# Antibody substitutions against a Bradyrhizobium DUF7683 protein

The target is a DUF7683 domain-containing protein from an unclassified Bradyrhizobium.

Target sequence: MNAAHRLVGYDRQTELEKFEVAIPQRFLGEIRNVVRFDRDDPKATGCYQLTSEQARRIAGMVHRDRLPNGLDFFFEAYAANLDY

Starting antibody Fv, numbered sequentially along each chain: VH: QVQLVQSGGEVKKPGASVKVSCKASGYSFINLTISWVRQAPGQGLEWMGWISALNGKTNYEQKFQGRVTMTTDTSTGTAYMELRSLTSDDTAVYYCARIPFVNVRRRLVRIMDVWGQGTTVTVSS VL: DIQLTQSPDSLAVSLGERATINCKSSQSLSHKDDEKGYLAWYQQKPGQPPKLLIYWTDIRHSGVPDRFSGSGSGTDFTLTISSLQAEDVAVYYCQQATSGTATFGGGTKVDIK

Folding the sequences together gives this model.
Amino acid sequence: MNAAHRLVGYDRQTELEKFEVAIPQRFLGEIRNVVRFDRDDPKATGCYQLTSEQARRIAGMVHRDRLPNGLDFFFEAYAANLDY
Amino acid sequence: QVQLVQSGGEVKKPGASVKVSCKASGYSFINLTISWVRQAPGQGLEWMGWISALNGKTNYEQKFQGRVTMTTDTSTGTAYMELRSLTSDDTAVYYCARIPFVNVRRRLVRIMDVWGQGTTVTVSS
Amino acid sequence: DIQLTQSPDSLAVSLGERATINCKSSQSLSHKDDEKGYLAWYQQKPGQPPKLLIYWTDIRHSGVPDRFSGSGSGTDFTLTISSLQAEDVAVYYCQQATSGTATFGGGTKVDIK
């Protein structure tokens, strides 16, 4: 199980990633109450855009009380990390 | 599986409006962004705009500003495109397509990976 | 506004031969840190909706045969069909998606010679 999830922020103007925090696998069950995943994506491998409230709720699970302004937030899986 | 099913073809008179629907199945609709693209007979693809089901935000191509309204109904998983003040130049096949986002090398990339079957709108006197 | 110009408007290629389609953008589609760009290619057969082939210049979408490849950077992009098959007769469109908008090229019709 090399995939993990992350909360990612992209600059609204440039669409470059400017924020990232890892989301431990143990939170995935609770996140299913926050984000509705596609039926054909049970492992949440897609890129799911979040409302500001959804992003705050997920960030709160990992003790990030403040999110940068000017970003669009997403819940994403990491690609497998071959360095293991 | 995962598909977009559009409403049936329509014949309209100049000056009328048309509202095309696009129903998503197999998705969490709230997370979709839906693009609308049209194609006049014998012509290329023309992007009209998109709408986010998440927050209702729209982005319309300049040519259609003021004539187009895109909406969603999350309870039915359906996107709508309404085009007003029709002329014969609006005769086309109208497609919806979903825009999932992909992260490519830390960049947010938009693709149109699933398309509806198209809706033919004919505007004639 | 970003304009995309495709060339040629049409081409005829013998079965098994290479087809090459060019797309030129009025503005760079690359981010300054990367030579590749926000450029996709679509295939459209008569009576069907478009089908995604390539995105981000050279990434094949799932299920797209290896004979389709993309290349380019900045303003100049190319779709190559390395060995044309009968089912590849179609119109091909390039598409950019920068600045929150989308623009399609005018299309290139590929036919069998």

All structures and binding outcomes here are computed predictions, not measurements.

## 1. Heavy Y27W/R98K/R106N

Q: Heavy Y27 packs against target D38, and heavy R98 forms a salt bridge with it. Heavy R106 pairs backbones with target E17 and forms salt bridges with E17 and E20. Is heavy Y27W/R98K/R106N a predicted gain, loss or wash?

A: A wash, so the starting design remains the reference. Heavy W27 still meets target D38 and heavy N106 keeps the backbone pairing, but both arginines' salt bridges disappear. They may be dispensable, or offset by a new hydrogen bond from heavy N31 to target D38.

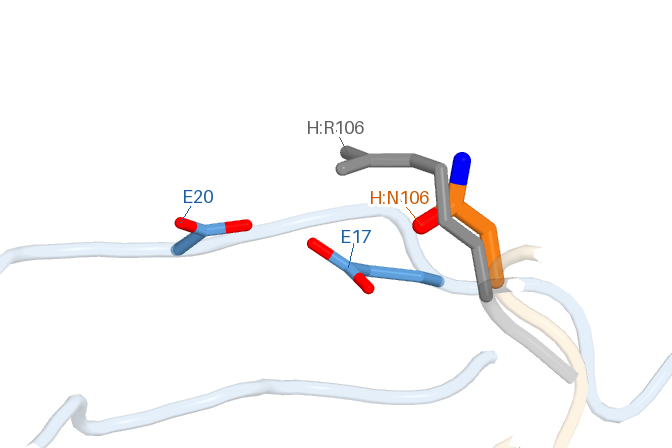
Heavy R106N beside target E17 and E20, with the old side chain gray, the new one orange and target residues blue. These views use one predicted model apiece and draw its polar contacts as dashes; some don't hold up in repeat predictions, and the text doesn't count them.

## 2. Heavy R106M and light H31Y/A97D

Q: Heavy R106 holds target E17 and E20, light H31 rests on target L16, and light A97 grazes target E15. Could heavy R106M with light H31Y/A97D boost predicted binding?

A: No, it likely stays level. Heavy M106 retains the backbone pairing and packing with target E17, light Y31 still meets L16, and light D97 makes no stable contact. Backbone pairing, which needs no particular side chain, may matter more than charge at heavy 106.

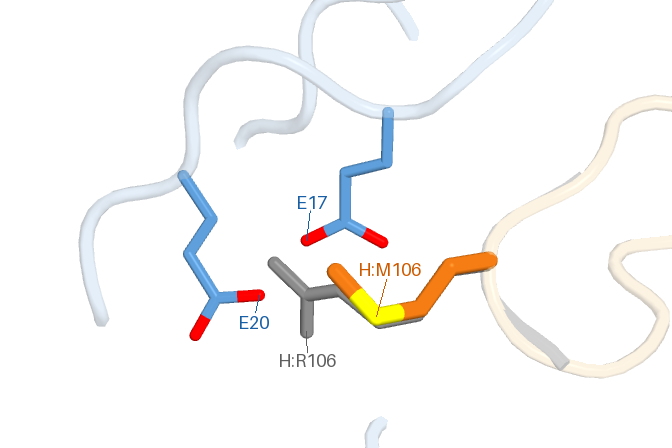
Heavy R106M with target E17 and E20.

## 3. Light S99G

Q: Light S99, in CDR-L3, has no lasting contact with the target. Does light S99G outperform the reference in predicted binding?

A: Yes, and it becomes the reference. Light G99 brushes target Q13 and E15, and heavy N31 gains a hydrogen bond to target D38. Glycine's small size and flexibility may let the loop settle closer.

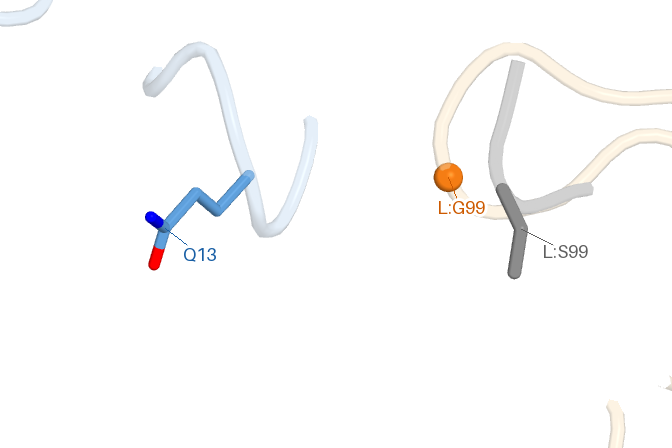
Light S99G near target Q13.

## 4. Light D33G

Q: Light D33, in CDR-L1, makes no stable target contact. Does light D33G help, hurt or leave predicted binding unchanged?

A: It is neutral, and is not kept. The glycine makes no stable contact either, so this charge seems to matter little.

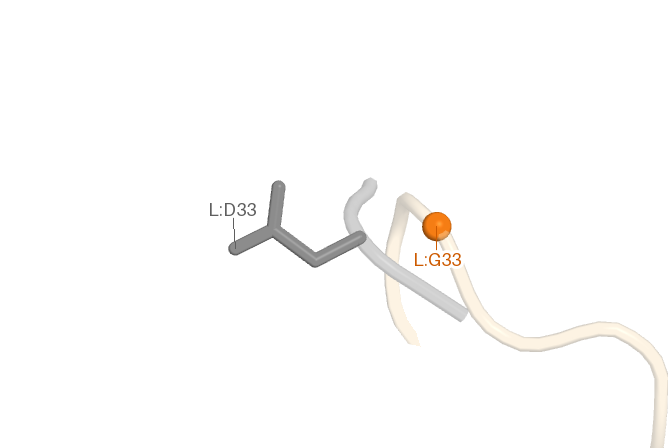
Light D33G, with no target residue close enough to draw.

## 5. Light S30T/D33G/T98S

Q: Light S30 and D33 have no stable target contacts, while light T98 skims target E15. Does light S30T/D33G/T98S raise, lower or preserve predicted binding?

A: It lowers it. None of the new residues holds the target. Heavy F101 gains packing on target C47, but heavy N103 loses its hydrogen bond to target E76 and light H31 releases target T14. Light D33G was neutral alone, which suggests the other substitutions, or the combination, unsettle the loops.

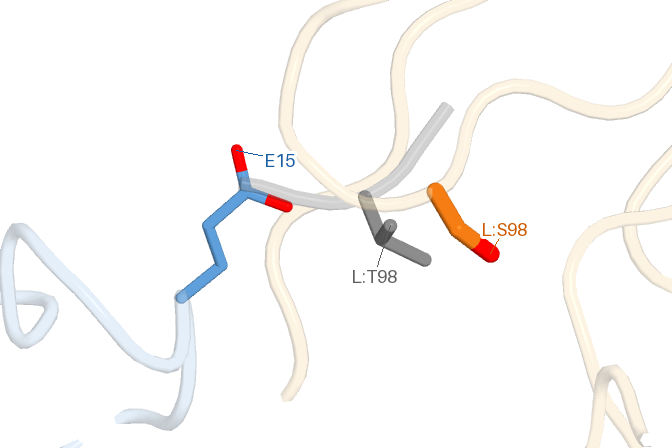
Light T98S beside target E15.

## 6. Heavy L54S

Q: Heavy L54, in CDR-H2, packs against target Q49, L50 and T51. Is heavy L54S a predicted gain, loss or wash?

A: A large loss, and the complex can no longer be modelled with confidence. A small polar serine probably cannot cover this target loop as leucine does.

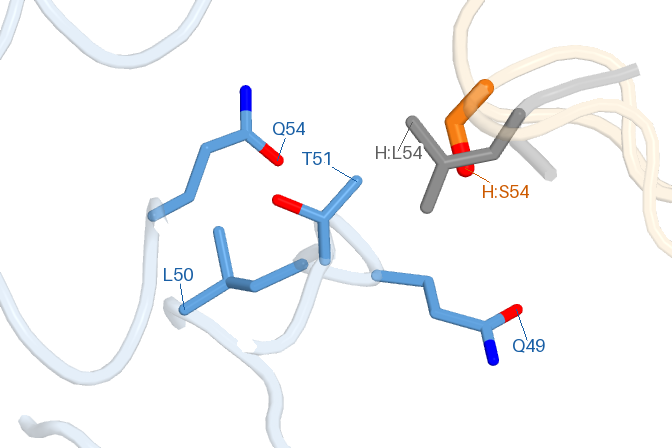
Heavy L54S with target Q49, L50, T51 and Q54.

## 7. Heavy F101T

Q: Heavy F101, in CDR-H3, lies against F74 on a target strand. Could heavy F101T strengthen predicted binding?

A: No, it likely weakens it sharply, and no reliable binding arrangement emerges. Threonine presumably lacks the broad nonpolar face needed to cover the target's aromatic ring.

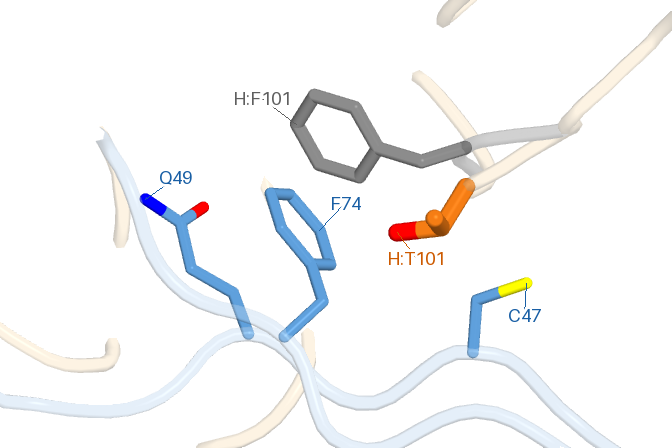
Heavy F101T with target C47, Q49 and F74.

## 8. Heavy N31W

Q: Heavy N31 hydrogen-bonds to target D38 and the R36 backbone, and packs on Y48. Is heavy N31W expected to outperform the reference?

A: No, it underperforms. Heavy W31 keeps the backbone bond and spreads across target V35, R36, Y48, Q49 and Q54. However, the D38 bond goes, and light H31 loses target T14. The bulky ring may shift the whole antibody, costing more than the added packing returns.

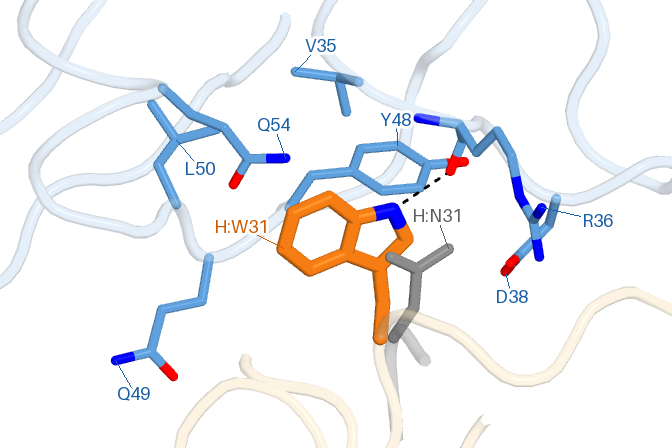
Heavy N31W among target V35, R36, D38, Y48, Q49, L50 and Q54.

## 9. Heavy L54A

Q: Heavy L54 covers target Q49, L50 and T51. Does heavy L54A help, hurt or make no difference to predicted binding?

A: It hurts, though less than serine did. Alanine makes no stable contact, and heavy N31 loses its bond to target D38. Taken together, the two mutants suggest that this site needs reach as well as nonpolar character.

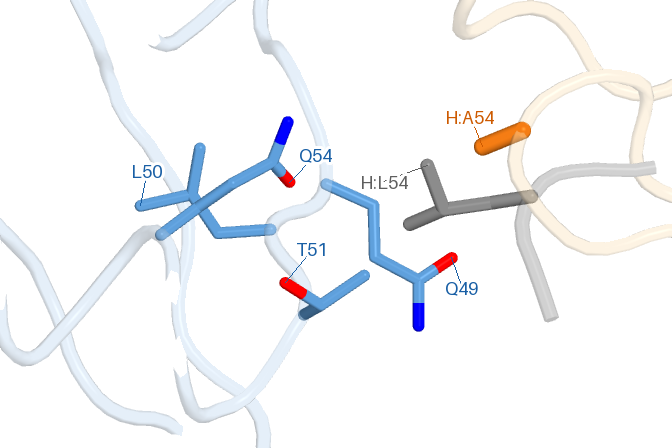
Heavy L54A with target Q49, L50, T51 and Q54.

## 10. Heavy G26K

Q: Heavy G26 only just reaches target R39. Does heavy G26K raise, lower or preserve predicted binding?

A: It preserves it, and the reference stands. The lysine grazes target D40 without forming a salt bridge. An opposite charge nearby seems to add little at this edge of the interface.

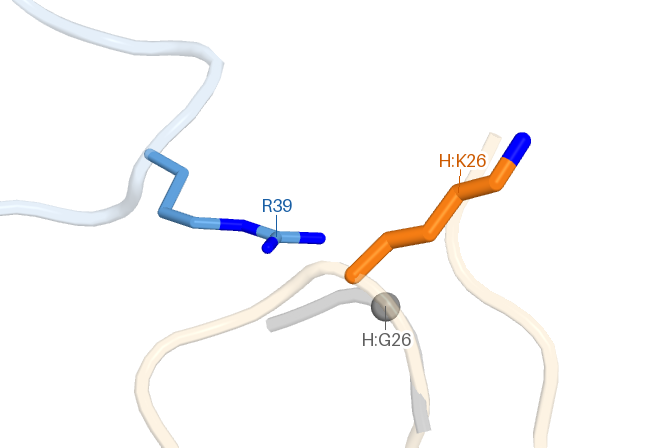
Heavy G26K near target R39.

## 11. Heavy Y27F

Q: Heavy Y27 packs against target D38 and D40. Is heavy Y27F a predicted gain, loss or wash?

A: A loss. Heavy F27 merely brushes target D38 and R39. Heavy S28 now packs on D38, but heavy N31 loses its bond there. Tyrosine's hydroxyl may suit this acidic loop, and the tryptophan tolerated in mutant 1 also carries a polar group.

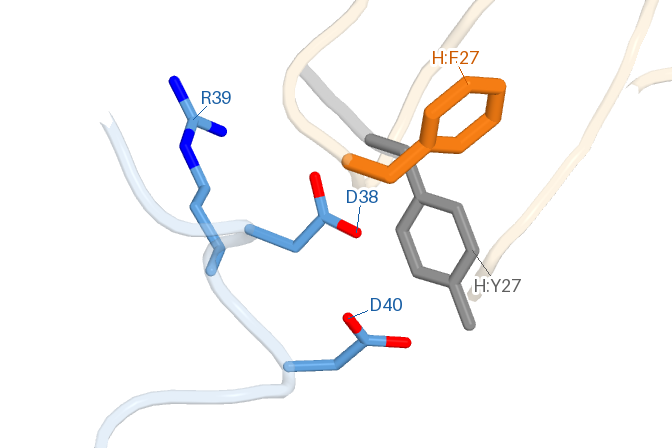
Heavy Y27F with target D38, R39 and D40.

## 12. Heavy I30T and light S30T/Y38R

Q: Heavy I30 skims target R36, light S30 has no stable contact, and light Y38 grazes target T14 and E15. Could heavy I30T with light S30T/Y38R boost predicted binding?

A: No, it likely reduces it. Light R38 forms a salt bridge with target E15, and heavy T30 still skims R36. However, heavy N31 loses its bond to target D38, and light H31 loses its T14 bond and L16 packing. These losses may outweigh the bridge, though no single substitution can be blamed.

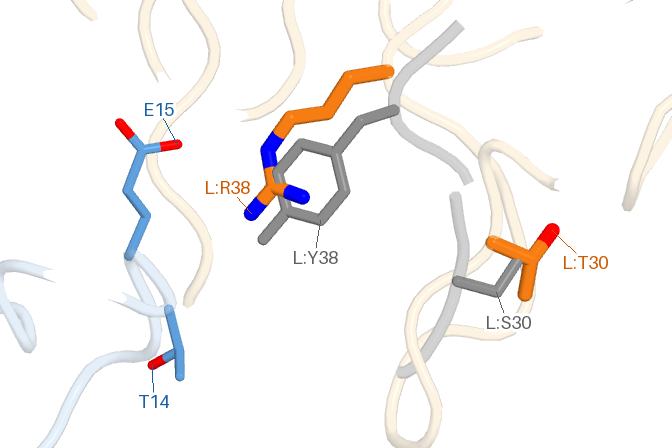
Light Y38R and S30T with target T14 and E15.

## 13. Heavy N103M

Q: Heavy N103 hydrogen-bonds to target Y10, E17 and E76, and packs on Y10. Is heavy N103M expected to bind better than the reference?

A: No, it does far worse, with no dependable model of the complex. Methionine cannot replace the amide's hydrogen bonds, probably leaving these polar target groups without a partner.

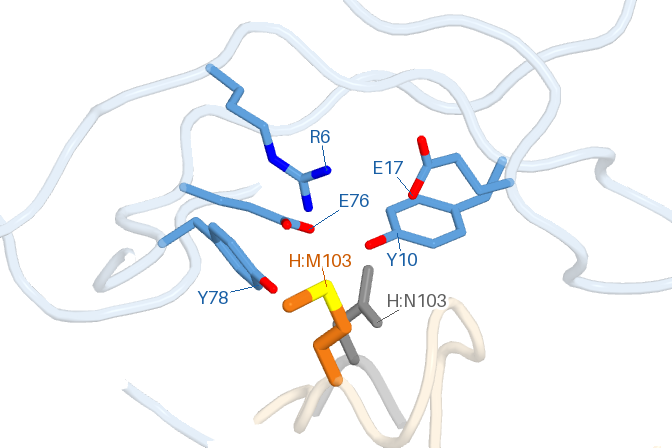
Heavy N103M among target R6, Y10, E17, E76 and Y78.

## 14. Heavy N31Y/R106Y/R110H

Q: Heavy N31 contacts target R36, D38 and Y48, heavy R106 holds E17 and E20, and heavy R110 forms a salt bridge with E15. Does heavy N31Y/R106Y/R110H help, hurt or leave predicted binding level?

A: It hurts greatly, and the antibody cannot be placed with confidence. Heavy 106 has tolerated other residues, so bulk at heavy 31 and the loss of heavy R110's charge are plausible causes, but neither is isolated.

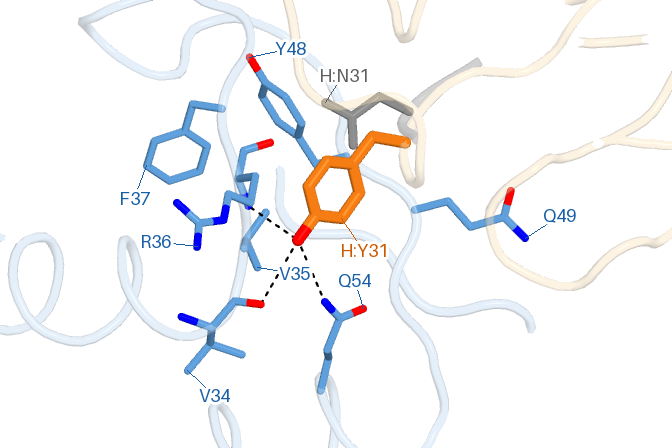
Heavy N31Y among target V34, V35, R36, F37, Y48, Q49 and Q54.

## 15. Heavy R106L/R107A/L108I

Q: Heavy R106 and L108 pair backbones with target E17 and E15, respectively. Heavy R107 packs on target L16, and heavy L108 on Y10 and F74. Does heavy R106L/R107A/L108I raise, lower or preserve predicted binding?

A: It lowers it. Both backbone pairings survive and heavy I108 still packs, but heavy A107 only brushes the target and heavy L106 forms no salt bridges. Reduced cover of target L16, or less positive charge facing this acidic stretch, could be responsible.

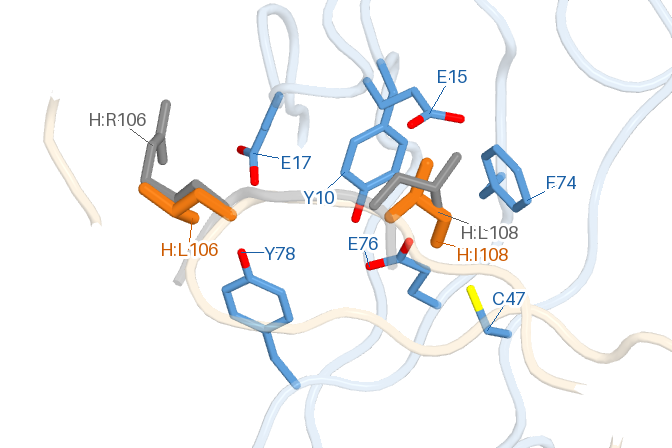
Heavy R106L and L108I with target Y10, E15, E17, C47, F74, E76 and Y78.

## 16. Heavy P100Q and light S30T/Y38R

Q: Heavy P100 and light S30 make no stable target contact, and light Y38 grazes target T14 and E15. Is heavy P100Q with light S30T/Y38R a predicted gain, loss or wash?

A: A large gain, making this the reference. Light R38 packs on target E15, forms a salt bridge with it and hydrogen-bonds to its backbone, while light H31 releases T14 and L16. Neither heavy Q100 nor light T30 holds the target.

Mutant 12 had the same light substitutions and fell behind, so the arginine does not guarantee a gain. Replacing proline may relax CDR-H3 and let the arginine seat better, or heavy I30T may have masked a benefit earlier.

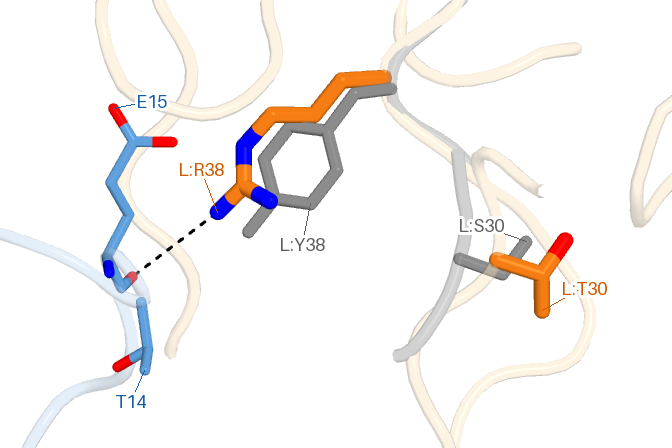
Light Y38R and S30T beside target T14 and E15.

## 17. Light E35G

Q: Light E35 has no lasting target contact. Could light E35G improve predicted binding?

A: No, it likely stays level, so the reference stands. Glycine makes no stable contact either, suggesting that this position lies outside the interface.

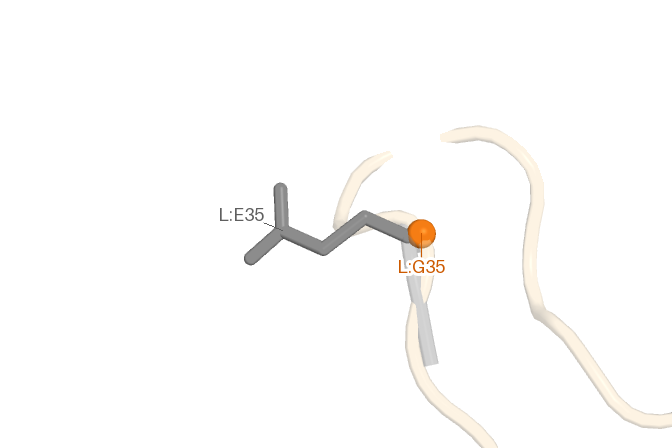
Light E35G, with no target residue near enough to show.

## The best design and what the target wants

Mutant 16 is the best overall, carrying heavy P100Q and light S30T/Y38R/S99G. Its predicted binding is far better than the starting design's, although its interface is modelled with only moderate confidence.

Final sequence: VH: QVQLVQSGGEVKKPGASVKVSCKASGYSFINLTISWVRQAPGQGLEWMGWISALNGKTNYEQKFQGRVTMTTDTSTGTAYMELRSLTSDDTAVYYCARIQFVNVRRRLVRIMDVWGQGTTVTVSS VL: DIQLTQSPDSLAVSLGERATINCKSSQSLTHKDDEKGRLAWYQQKPGQPPKLLIYWTDIRHSGVPDRFSGSGSGTDFTLTISSLQAEDVAVYYCQQATGGTATFGGGTKVDIK

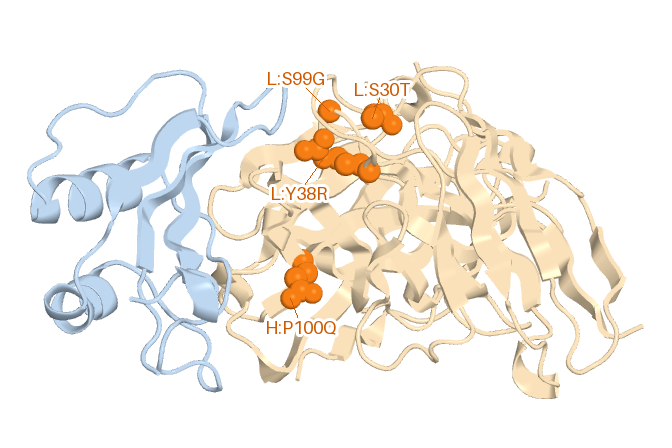
The final complex, with the target pale blue, the antibody pale orange and side chains that differ from the start as orange spheres.

The predictions favor substantial nonpolar side chains at two sites: heavy L54 on target Q49–T51, and heavy F101 on target C47 and F74. Heavy N103 supplies a compact amide for target Y10 and E76. At the target's R36–D40 loop, heavy N31 and Y27 are preferred.

Along target E15–E17, the favored arrangement pairs backbones through heavy 106 and 108, with heavy R107 covering L16 and heavy L108 on Y10 and F74. Target E15 receives salt bridges from heavy R110 and light R38, plus a backbone hydrogen bond from the small light G99. Light R38 is favored only as tested alongside heavy Q100 and light T30.

The predictions argue against shrinking heavy 54 or 101, replacing heavy N103 with a nonpolar residue, putting a bulky ring at heavy 31, or removing heavy Y27's hydroxyl. Charge changes at heavy 26 and light 33 or 35 appear to offer little.